Scientist: The target is a C-type lectin domain-containing protein from Pelodiscus sinensis.

Target sequence: MCSPPGLPAACCPDDWIKIQRECFYFSKAQGDWTNGQNSCSSLNASLAWIDSPEVLGSLLPYPGKLDHWIGLRKDTVGVWRWVNGTEFDHRFQIQGGAYCVYLDKEVKVISSSCSTERKWICSKL

Starting nanobody, numbered sequentially along the chain: QVQLVESGGALVQPGGSLRLSCAASGFTISTSTVRWYRQAPGKEREWVAGMIKRYNVASYEDSVKGRFTISRDDARNTVYLQMNSLKPEDTAVYYCNVHGSSEYWGQGTQVTVSS

Predicted complex (target, then binder):
């Protein structure tokens, strides 16, 4: 299940999926962006950090009939920033003119009001 | 009316190659996220590959990585699945799927890999 001895590798908890070096969890509950972040924190994770467009592609097989919050939003100075503090490098386009970011069922990256109720995705290393 | 039609399924020997096509009519596939699935007899349908055009990214199920390649021809409104180094476990009905305002599936095309 895990890697051989002597080479550390992440094992994901049950119901989490491994993509590259991270584990991802799709919530069963809905809430606003902050509810999602608090929920992920309670699982020792954060709202999902999408390291590259390849990670977006890897999310395609999972149930996505509903929109899911991810850990990207516009900060108080107008900069897109991941919850881990990393500035977004614009490797993919964010659609919309609002402040909190979600993935739709086609895995489009879209901003909307942070108060909208959606499912969310958590991630952790 | 909106329609997806798969084609290209055939009987091939292990190690052979096939190219499947998924042609769309009634909508433009070039802006849609496209997925390929397969279903072997007595098994659940499983995801094989997908492509998100807007981010120029494709992704593959582990057992087909390096062997299968998804591509598109926007002028023909068609997506392809190139399948190389085919194995008996690749035997299945292959379906393309588009999920936009509604979910659309094709009828499937049979791929059989047998020695």
């Amino acid at each position: 299940m895990c890697s051989p001895p002597g080479l550390p590798a992440a094992c994901c908890p049950d119901d989490w999926i491994k993509i590259q070096r991270e584990c991802f969890y799709f919530s069963k509950a809905q809430g606003d962006w902050t509810n999602g972040q608090n929920s992920c924190s309670s699982l020792n994770a954060s709202l999902a950090w999408i390291d590259s467009p390849e990670v977006l592609g890897s999310l395609l097989p999972y149930p996505g009939k509903l929109d899911h919050w991810i850990g990207l939003r516009k900060d108080t100075v107008g900069v897109w920033r991941w919850v881990n503090g990393t500035e977004f490098d614009h490797r993919f386009q964010i659609q919309g003119g609002a402040y909190c970011v979600y993935l739709d069922k086609e895995v489009k990256v879209i901003s909307s009001s942070c108060s909208t109720e959606r499912k969310w995705i958590c991630s952790k290393l | 009316q909106v329609q997806l039609v798969e084609s290209g399924g055939a009987l091939v020997q292990p190690g052979g190659s096939l190219r499947l096509s998924c042609a769309a009519s009634g909508f433009t596939i070039s802006t849609s996220t496209v997925r390929w699935y397969r279903q072997a007899p007595g098994k659940e349908r499983e995801w094989v590959a997908g492509m998100i055009k807007r981010y120029n990214v494709a992704s593959y199920e582990d057992s087909v990585k390096g062997r299968f390649t998804i591509s598109r021809d926007d002028a023909r409104n068609t997506v392809y699945l190139q399948m190389n180094s085919l194995k008996p476990e690749d035997t299945a009905v292959y379906y393309c799927n588009v999920h936009g305002s509604s979910e659309y599936w094709g009828q499937g095309t049979q791929v059989t890999v047998s020695s």

All structures and binding outcomes here are computed predictions, not measurements.

Does the binder mutant with S32R in CDR1 and G50P and V57P in CDR2 strengthen or weaken the complex?

Colleague: It is predicted to weaken it greatly, and no reliable complex emerges. Originally, binder S32 and G50 only graze target E106 and L60, while V57 rests against target P53. Prolines may distort the CDR2 backbone, but no single mutation can be blamed. The starting design remains the reference for comparison.

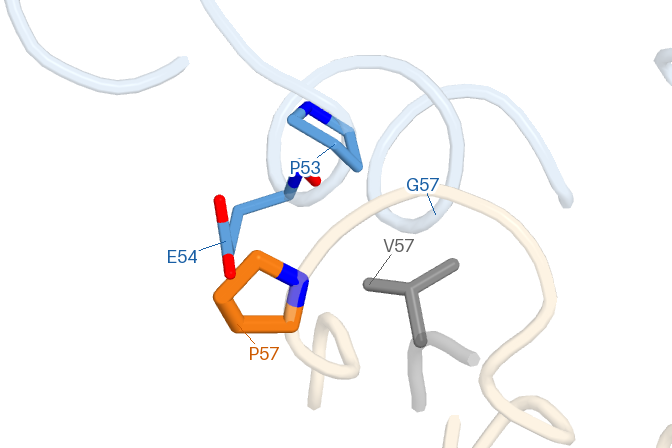
V57P overlaid on the reference pose near target P53, E54 and G57, with the old side chain gray, the new one orange and target residues blue. Only one of the repeated predictions is pictured each time, with dashes for its possible hydrogen bonds; the text follows the consensus of the predictions, so the two can differ.

Scientist: Any binding benefit from R35Y in CDR1 with I52V and R54L in CDR2?

Colleague: None. The mutant is a large predicted liability, with no trustworthy pose. In the reference, binder R35 hydrogen-bonds to the backbone of target L60 and K105, I52 nestles against L56, L60 and V107, and R54 forms a salt bridge with E106. Any of those could be the costly one to disturb.

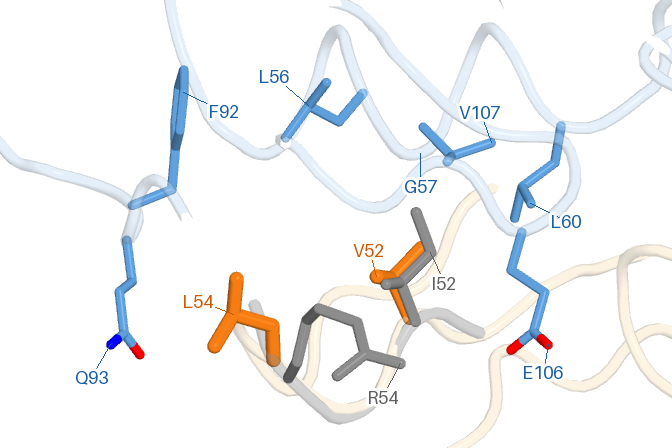
I52V and R54L overlaid on the reference pose near target L56, L60, E106 and V107.

Scientist: After G50R, R54I and S59D, all in CDR2, does the binder attach better?

Colleague: No, it is predicted to attach far less well, and its placement is uncertain. Arginine may crowd target L60, isoleucine cannot keep the salt bridge to target E106, and aspartate brings charge to where serine meets target G57. These possibilities can't be separated.

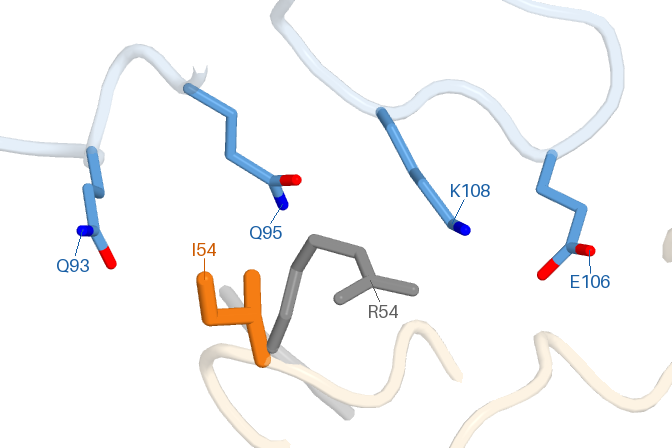
R54I overlaid on the reference pose near target Q93, Q95, E106 and K108.

Scientist: Does I52Y alone strengthen or weaken the complex?

Colleague: It weakens the modelled complex sharply, leaving no dependable pose. Binder I52 fits a hydrophobic patch where target helix residues L56 and L60 meet strand residue V107. A tyrosine ring is probably too bulky for that space.

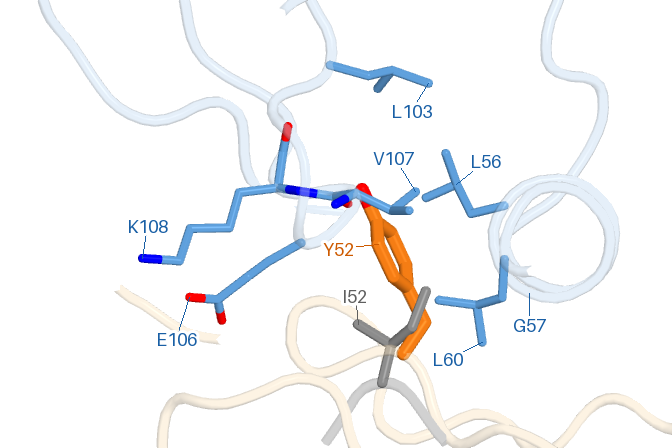
I52Y overlaid on the reference pose near target L56, L60 and V107.

Scientist: Any binding benefit from S59L?

Colleague: Yes, a predicted benefit, so this becomes the reference. Serine touches G57 in the target helix, and leucine extends that contact to S58. Binder R35 also reaches target P63, though binder I52 loses target L56 and binder E103 loses its salt bridge to target K65. Covering more of the helix may help here.

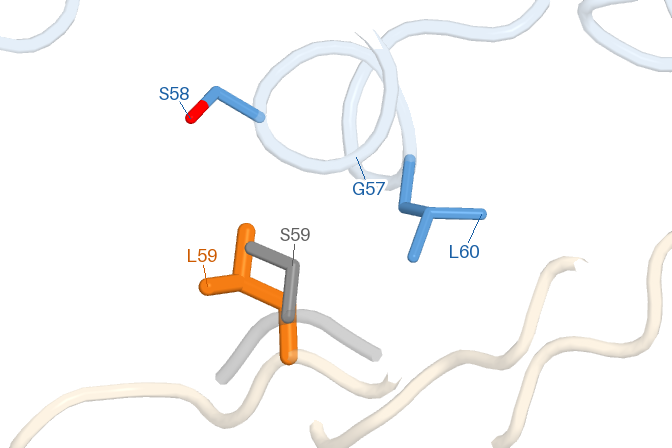
S59L beside target G57, S58 and L60.

Scientist: With S32T, K53L and R54K added, does the binder attach better?

Colleague: Yes, far better in the prediction, and all three carry into the new reference. Binder position 32 still just brushes target E106, and 53 has no steady contact either way. R54 lies against the like-charged target K108, whereas lysine hydrogen-bonds to target Q93, which may ease repulsion. Binder I52 regains target L56, while Y55 leaves it and trades a backbone hydrogen bond with target V109 for one with Q93. The credit belongs to the set.

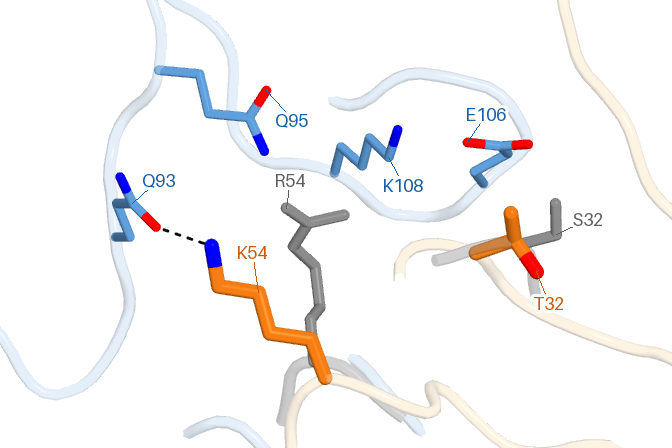
R54K and S32T with target Q93, Q95, E106 and K108.

Scientist: Does T32V strengthen or weaken the complex?

Colleague: It is predicted to weaken it, so threonine stays. Both residues only skim target E106, and binder H99 even gains a backbone hydrogen bond to that glutamate. The contacts don't explain the loss.

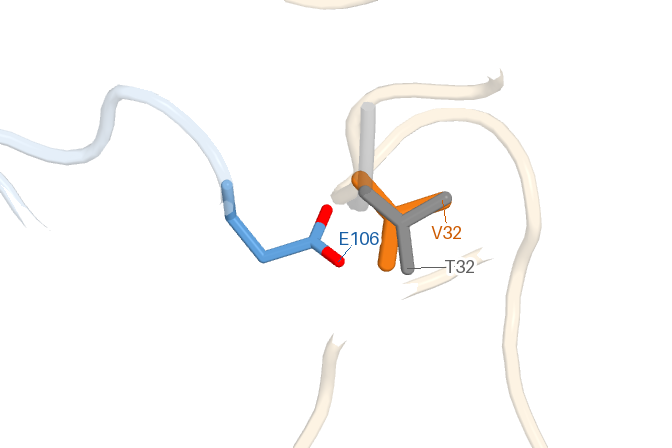
T32V near target E106.

Scientist: Any binding benefit from T31S, in CDR1?

Colleague: No predicted benefit, no harm, and we keep T31. Either side chain makes only glancing contact with target E106 and K108, so threonine's methyl group seems to matter little.

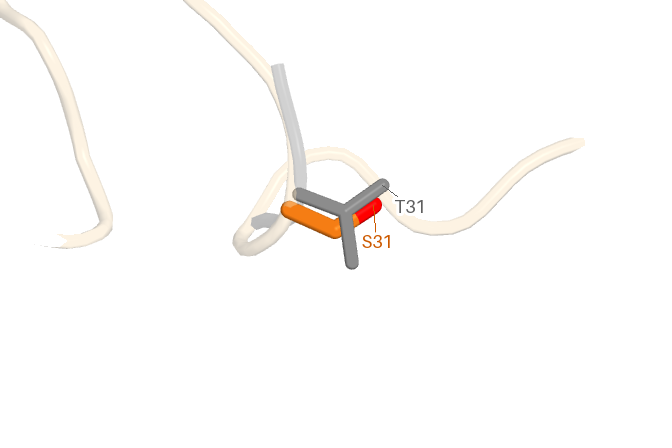
T31S, with no target residue close enough to be drawn.

Scientist: After R35G, G50S and V57T, does the binder attach better?

Colleague: No, predicted attachment is much poorer, with no convincing pose. Glycine removes the binder arginine that hydrogen-bonds to the backbone of target L60 and K105 and leans on L60 and P63. That is a plausible cause, but the mutant also adds a side chain near target L60 and a hydroxyl beside target P53.

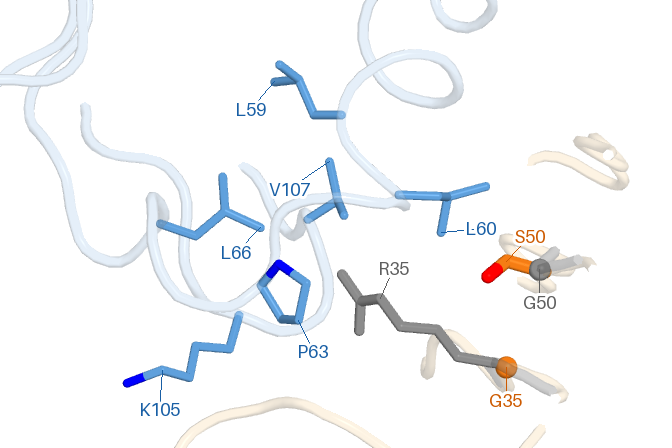
R35G and G50S overlaid on the reference pose near target L60, P63 and K105.

Scientist: Does L59S, restoring the original serine, strengthen or weaken the complex?

Colleague: It strengthens the predicted complex and becomes the reference. Leucine lies against target S58 and P61, whereas serine sits on G57 and hydrogen-bonds to its backbone. Binder K54 shifts from target Q93 to Q95 and K108, and binder Y55 moves from target P53 back to L56. Since leucine is favored before the mutations at 32, 53 and 54, the preference here apparently depends on the rest of the binder.

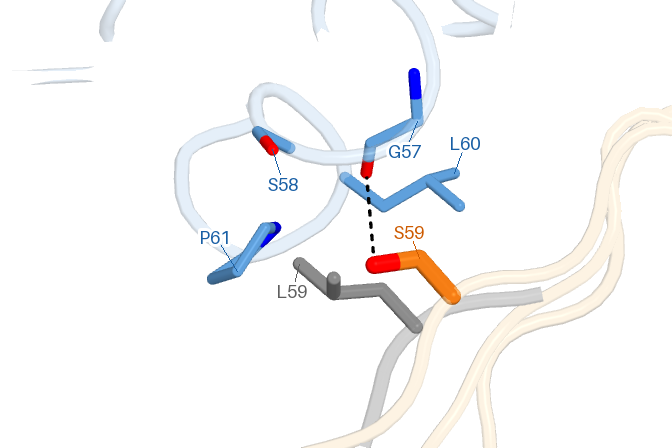
L59S beside target G57, S58, L60 and P61.

Scientist: Any binding benefit from T31D and T33L in CDR1 with H99Y in CDR3?

Colleague: None, it's a large predicted liability. Aspartate loses binder T31's backbone hydrogen bond to target K108. Leucine reaches target L60 and V107 but gives up T33's hydrogen bond to the backbone of target E106. Tyrosine stays on target K105 while exchanging P63 for K65. Binder R35 also loses its bond to the target K105 backbone and its nonpolar contact with L60. The added hydrophobic contact seemingly can't repay the lost hydrogen bonds.

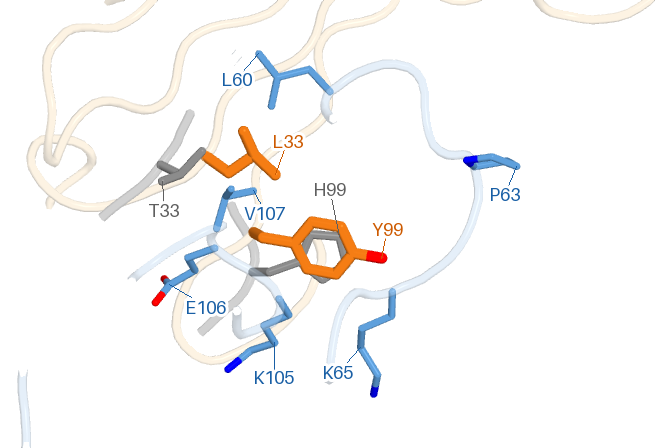
T33L and H99Y with target L60, P63, K65, K105, E106 and V107.

Scientist: With T32S, K54R and H99F, does the binder attach better?

Colleague: No, it is expected to attach less well. Position 32 stays marginal. Arginine loses target Q95 and puts its charge close to target K108, phenylalanine trades target P63 for K65, and binder T31 loses its backbone bond to K108. This fits a preference for lysine at 54 or histidine at 99, without isolating either.

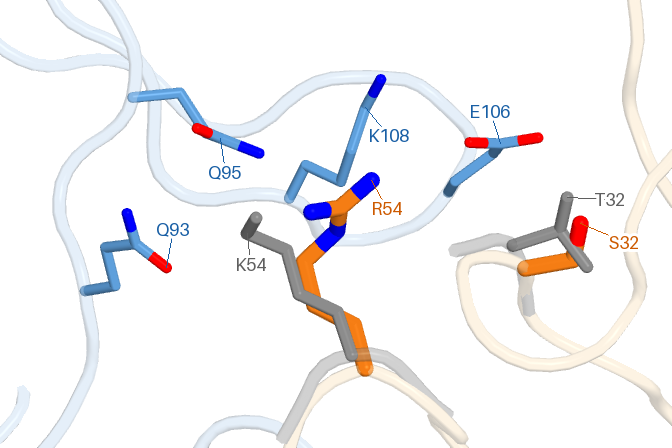
K54R and T32S with target Q93, Q95, E106 and K108.

Scientist: Does S59G strengthen or weaken the complex?

Colleague: Neither, by prediction, so serine stays. Glycine gives up the hydrogen bond to target G57 and only grazes G57 and L60, while binder K54 picks up target Q93. That hydrogen bond looks dispensable.

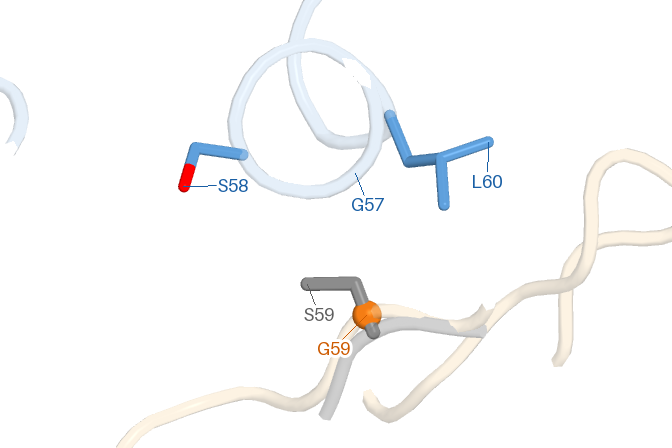
S59G beside target G57, S58 and L60.

Scientist: Any binding benefit from Y55Q, in CDR2?

Colleague: None, it's a predicted liability. Binder Y55 lies against target L56, F92, K108 and V109 and hydrogen-bonds to the backbone of Q93 and V109. Glutamine keeps F92 and the Q93 bond but loses the rest, and binder K54 lets go of target Q95 and K108. A slim polar side chain probably can't fill this largely hydrophobic site as the ring does.

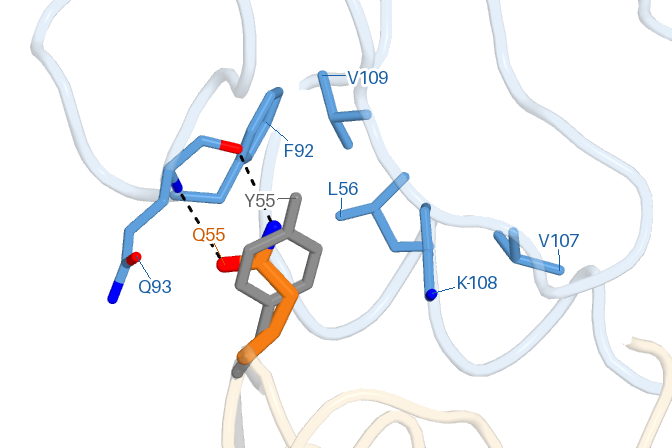
Y55Q among target L56, F92, Q93, K108 and V109.

Scientist: After Y55R, does the binder attach better?

Colleague: No, it is predicted to attach far less well, with no credible placement. Arginine likewise lacks the aromatic ring, and it would bring positive charge near target K108 and the nonpolar L56, F92 and V109. That may be why it fares worse than glutamine.

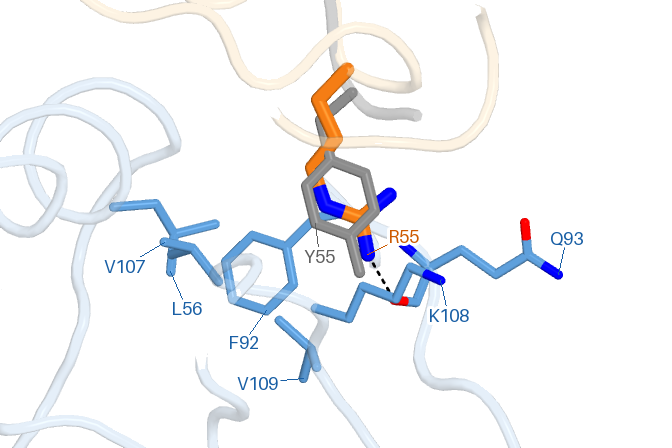
Y55R overlaid on the reference pose near target L56, F92, K108 and V109.

Scientist: Does I52L strengthen or weaken the complex?

Colleague: It weakens the computed complex greatly. Leucine keeps target L56 and L60 but touches G57 in place of V107, so it no longer links helix to strand. Binder T31 also loses its bond to target K108, and binder R35 its nonpolar contact with L60. Together with the tyrosine result, this suggests that the patch needs isoleucine's branching as well as its size.

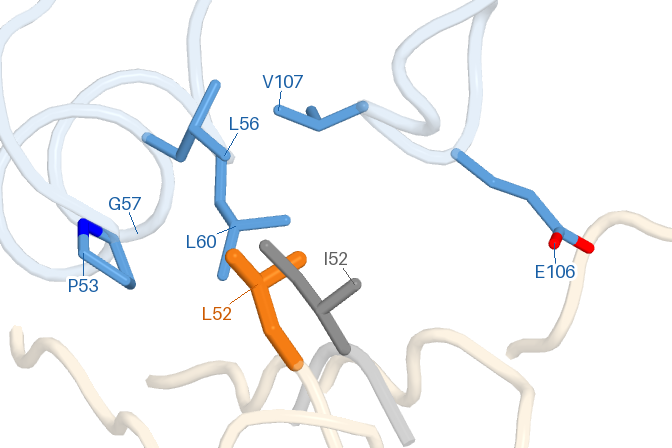
I52L among target L56, G57, L60 and V107.

Scientist: Any binding benefit from V57W?

Colleague: None, the predicted cost is large. Valine simply rests on target P53. Tryptophan keeps that contact, hydrogen-bonds to the P53 backbone and reaches target E54, so the contacts don't explain the drop. Its bulk may be awkward against the helix.

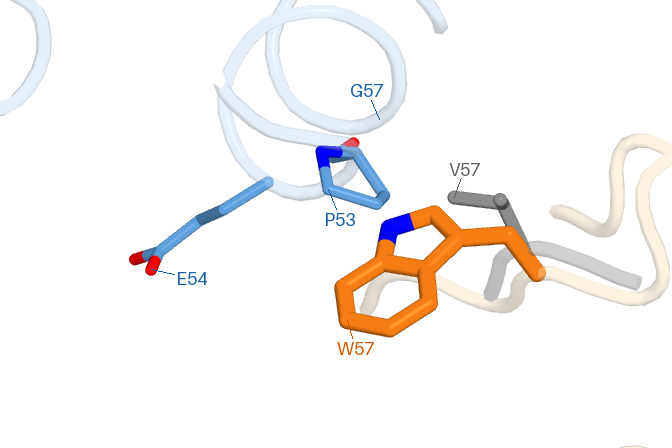
V57W beside target P53, E54 and G57.

Scientist: With T31N, does the binder attach better?

Colleague: No, about as before in the prediction, and threonine stays. Both residues hydrogen-bond to target K108 through their own backbone, which may be why the side chain can vary.

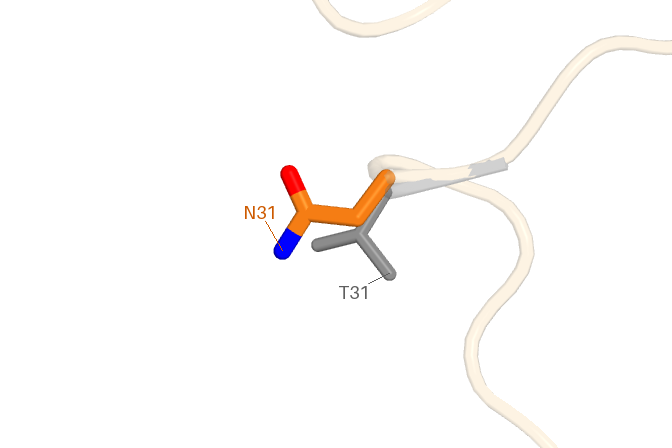
T31N, with no target residue close enough to be drawn.

Scientist: Does S59A strengthen or weaken the complex?

Colleague: It is predicted to do neither, so the reference stands. Alanine still touches target G57 without serine's hydrogen bond. As with glycine, a small residue seems to be enough.

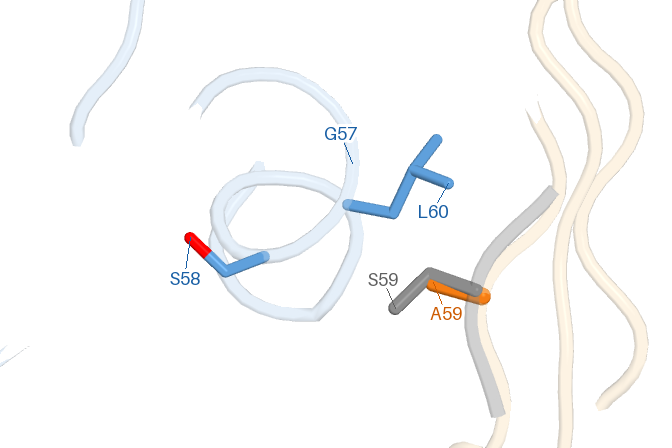
S59A beside target G57, S58 and L60.

Scientist: Which design comes out best overall?

Colleague: The current reference, which differs from the start by S32T, K53L and R54K. It is predicted to bind far better, with a confidently modelled interface.

Its sequence is: QVQLVESGGALVQPGGSLRLSCAASGFTISTTTVRWYRQAPGKEREWVAGMILKYNVASYEDSVKGRFTISRDDARNTVYLQMNSLKPEDTAVYYCNVHGSSEYWGQGTQVTVSS

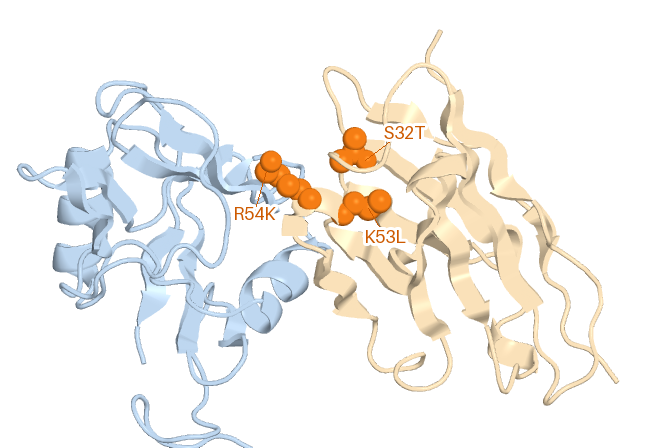
The whole final complex, with the target pale blue, the binder pale orange and side chains that differ from the start as orange spheres.

Scientist: What does this target want from a binder?

Colleague: The predictions favor a closely fitted hydrophobic center. That means binder I52 spanning target L56, L60 and V107, and binder Y55 setting its ring against target L56, F92 and V109 while hydrogen-bonding to nearby backbone. Binder V57 covers target P53, and framework W47, never varied, covers target L60 and P61.

Around that center, the favored design has polar side chains: binder T33 bonds to the backbone of target E106, R35 to that of L60 and K105, and H99 rests against target P63 and K105. These are only mutated in combination, so their individual worth is uncertain. The same holds for binder K54, which lies by target Q95 and K108, and for L53. Threonine is preferred to valine at 32, position 31 tolerates serine or asparagine, and in this background 59 suits serine, alanine or glycine.

The predictions argue against leucine or tyrosine at binder 52, glutamine or arginine at 55, and tryptophan at 57. Here, extra contacts alone are a poor guide to predicted binding.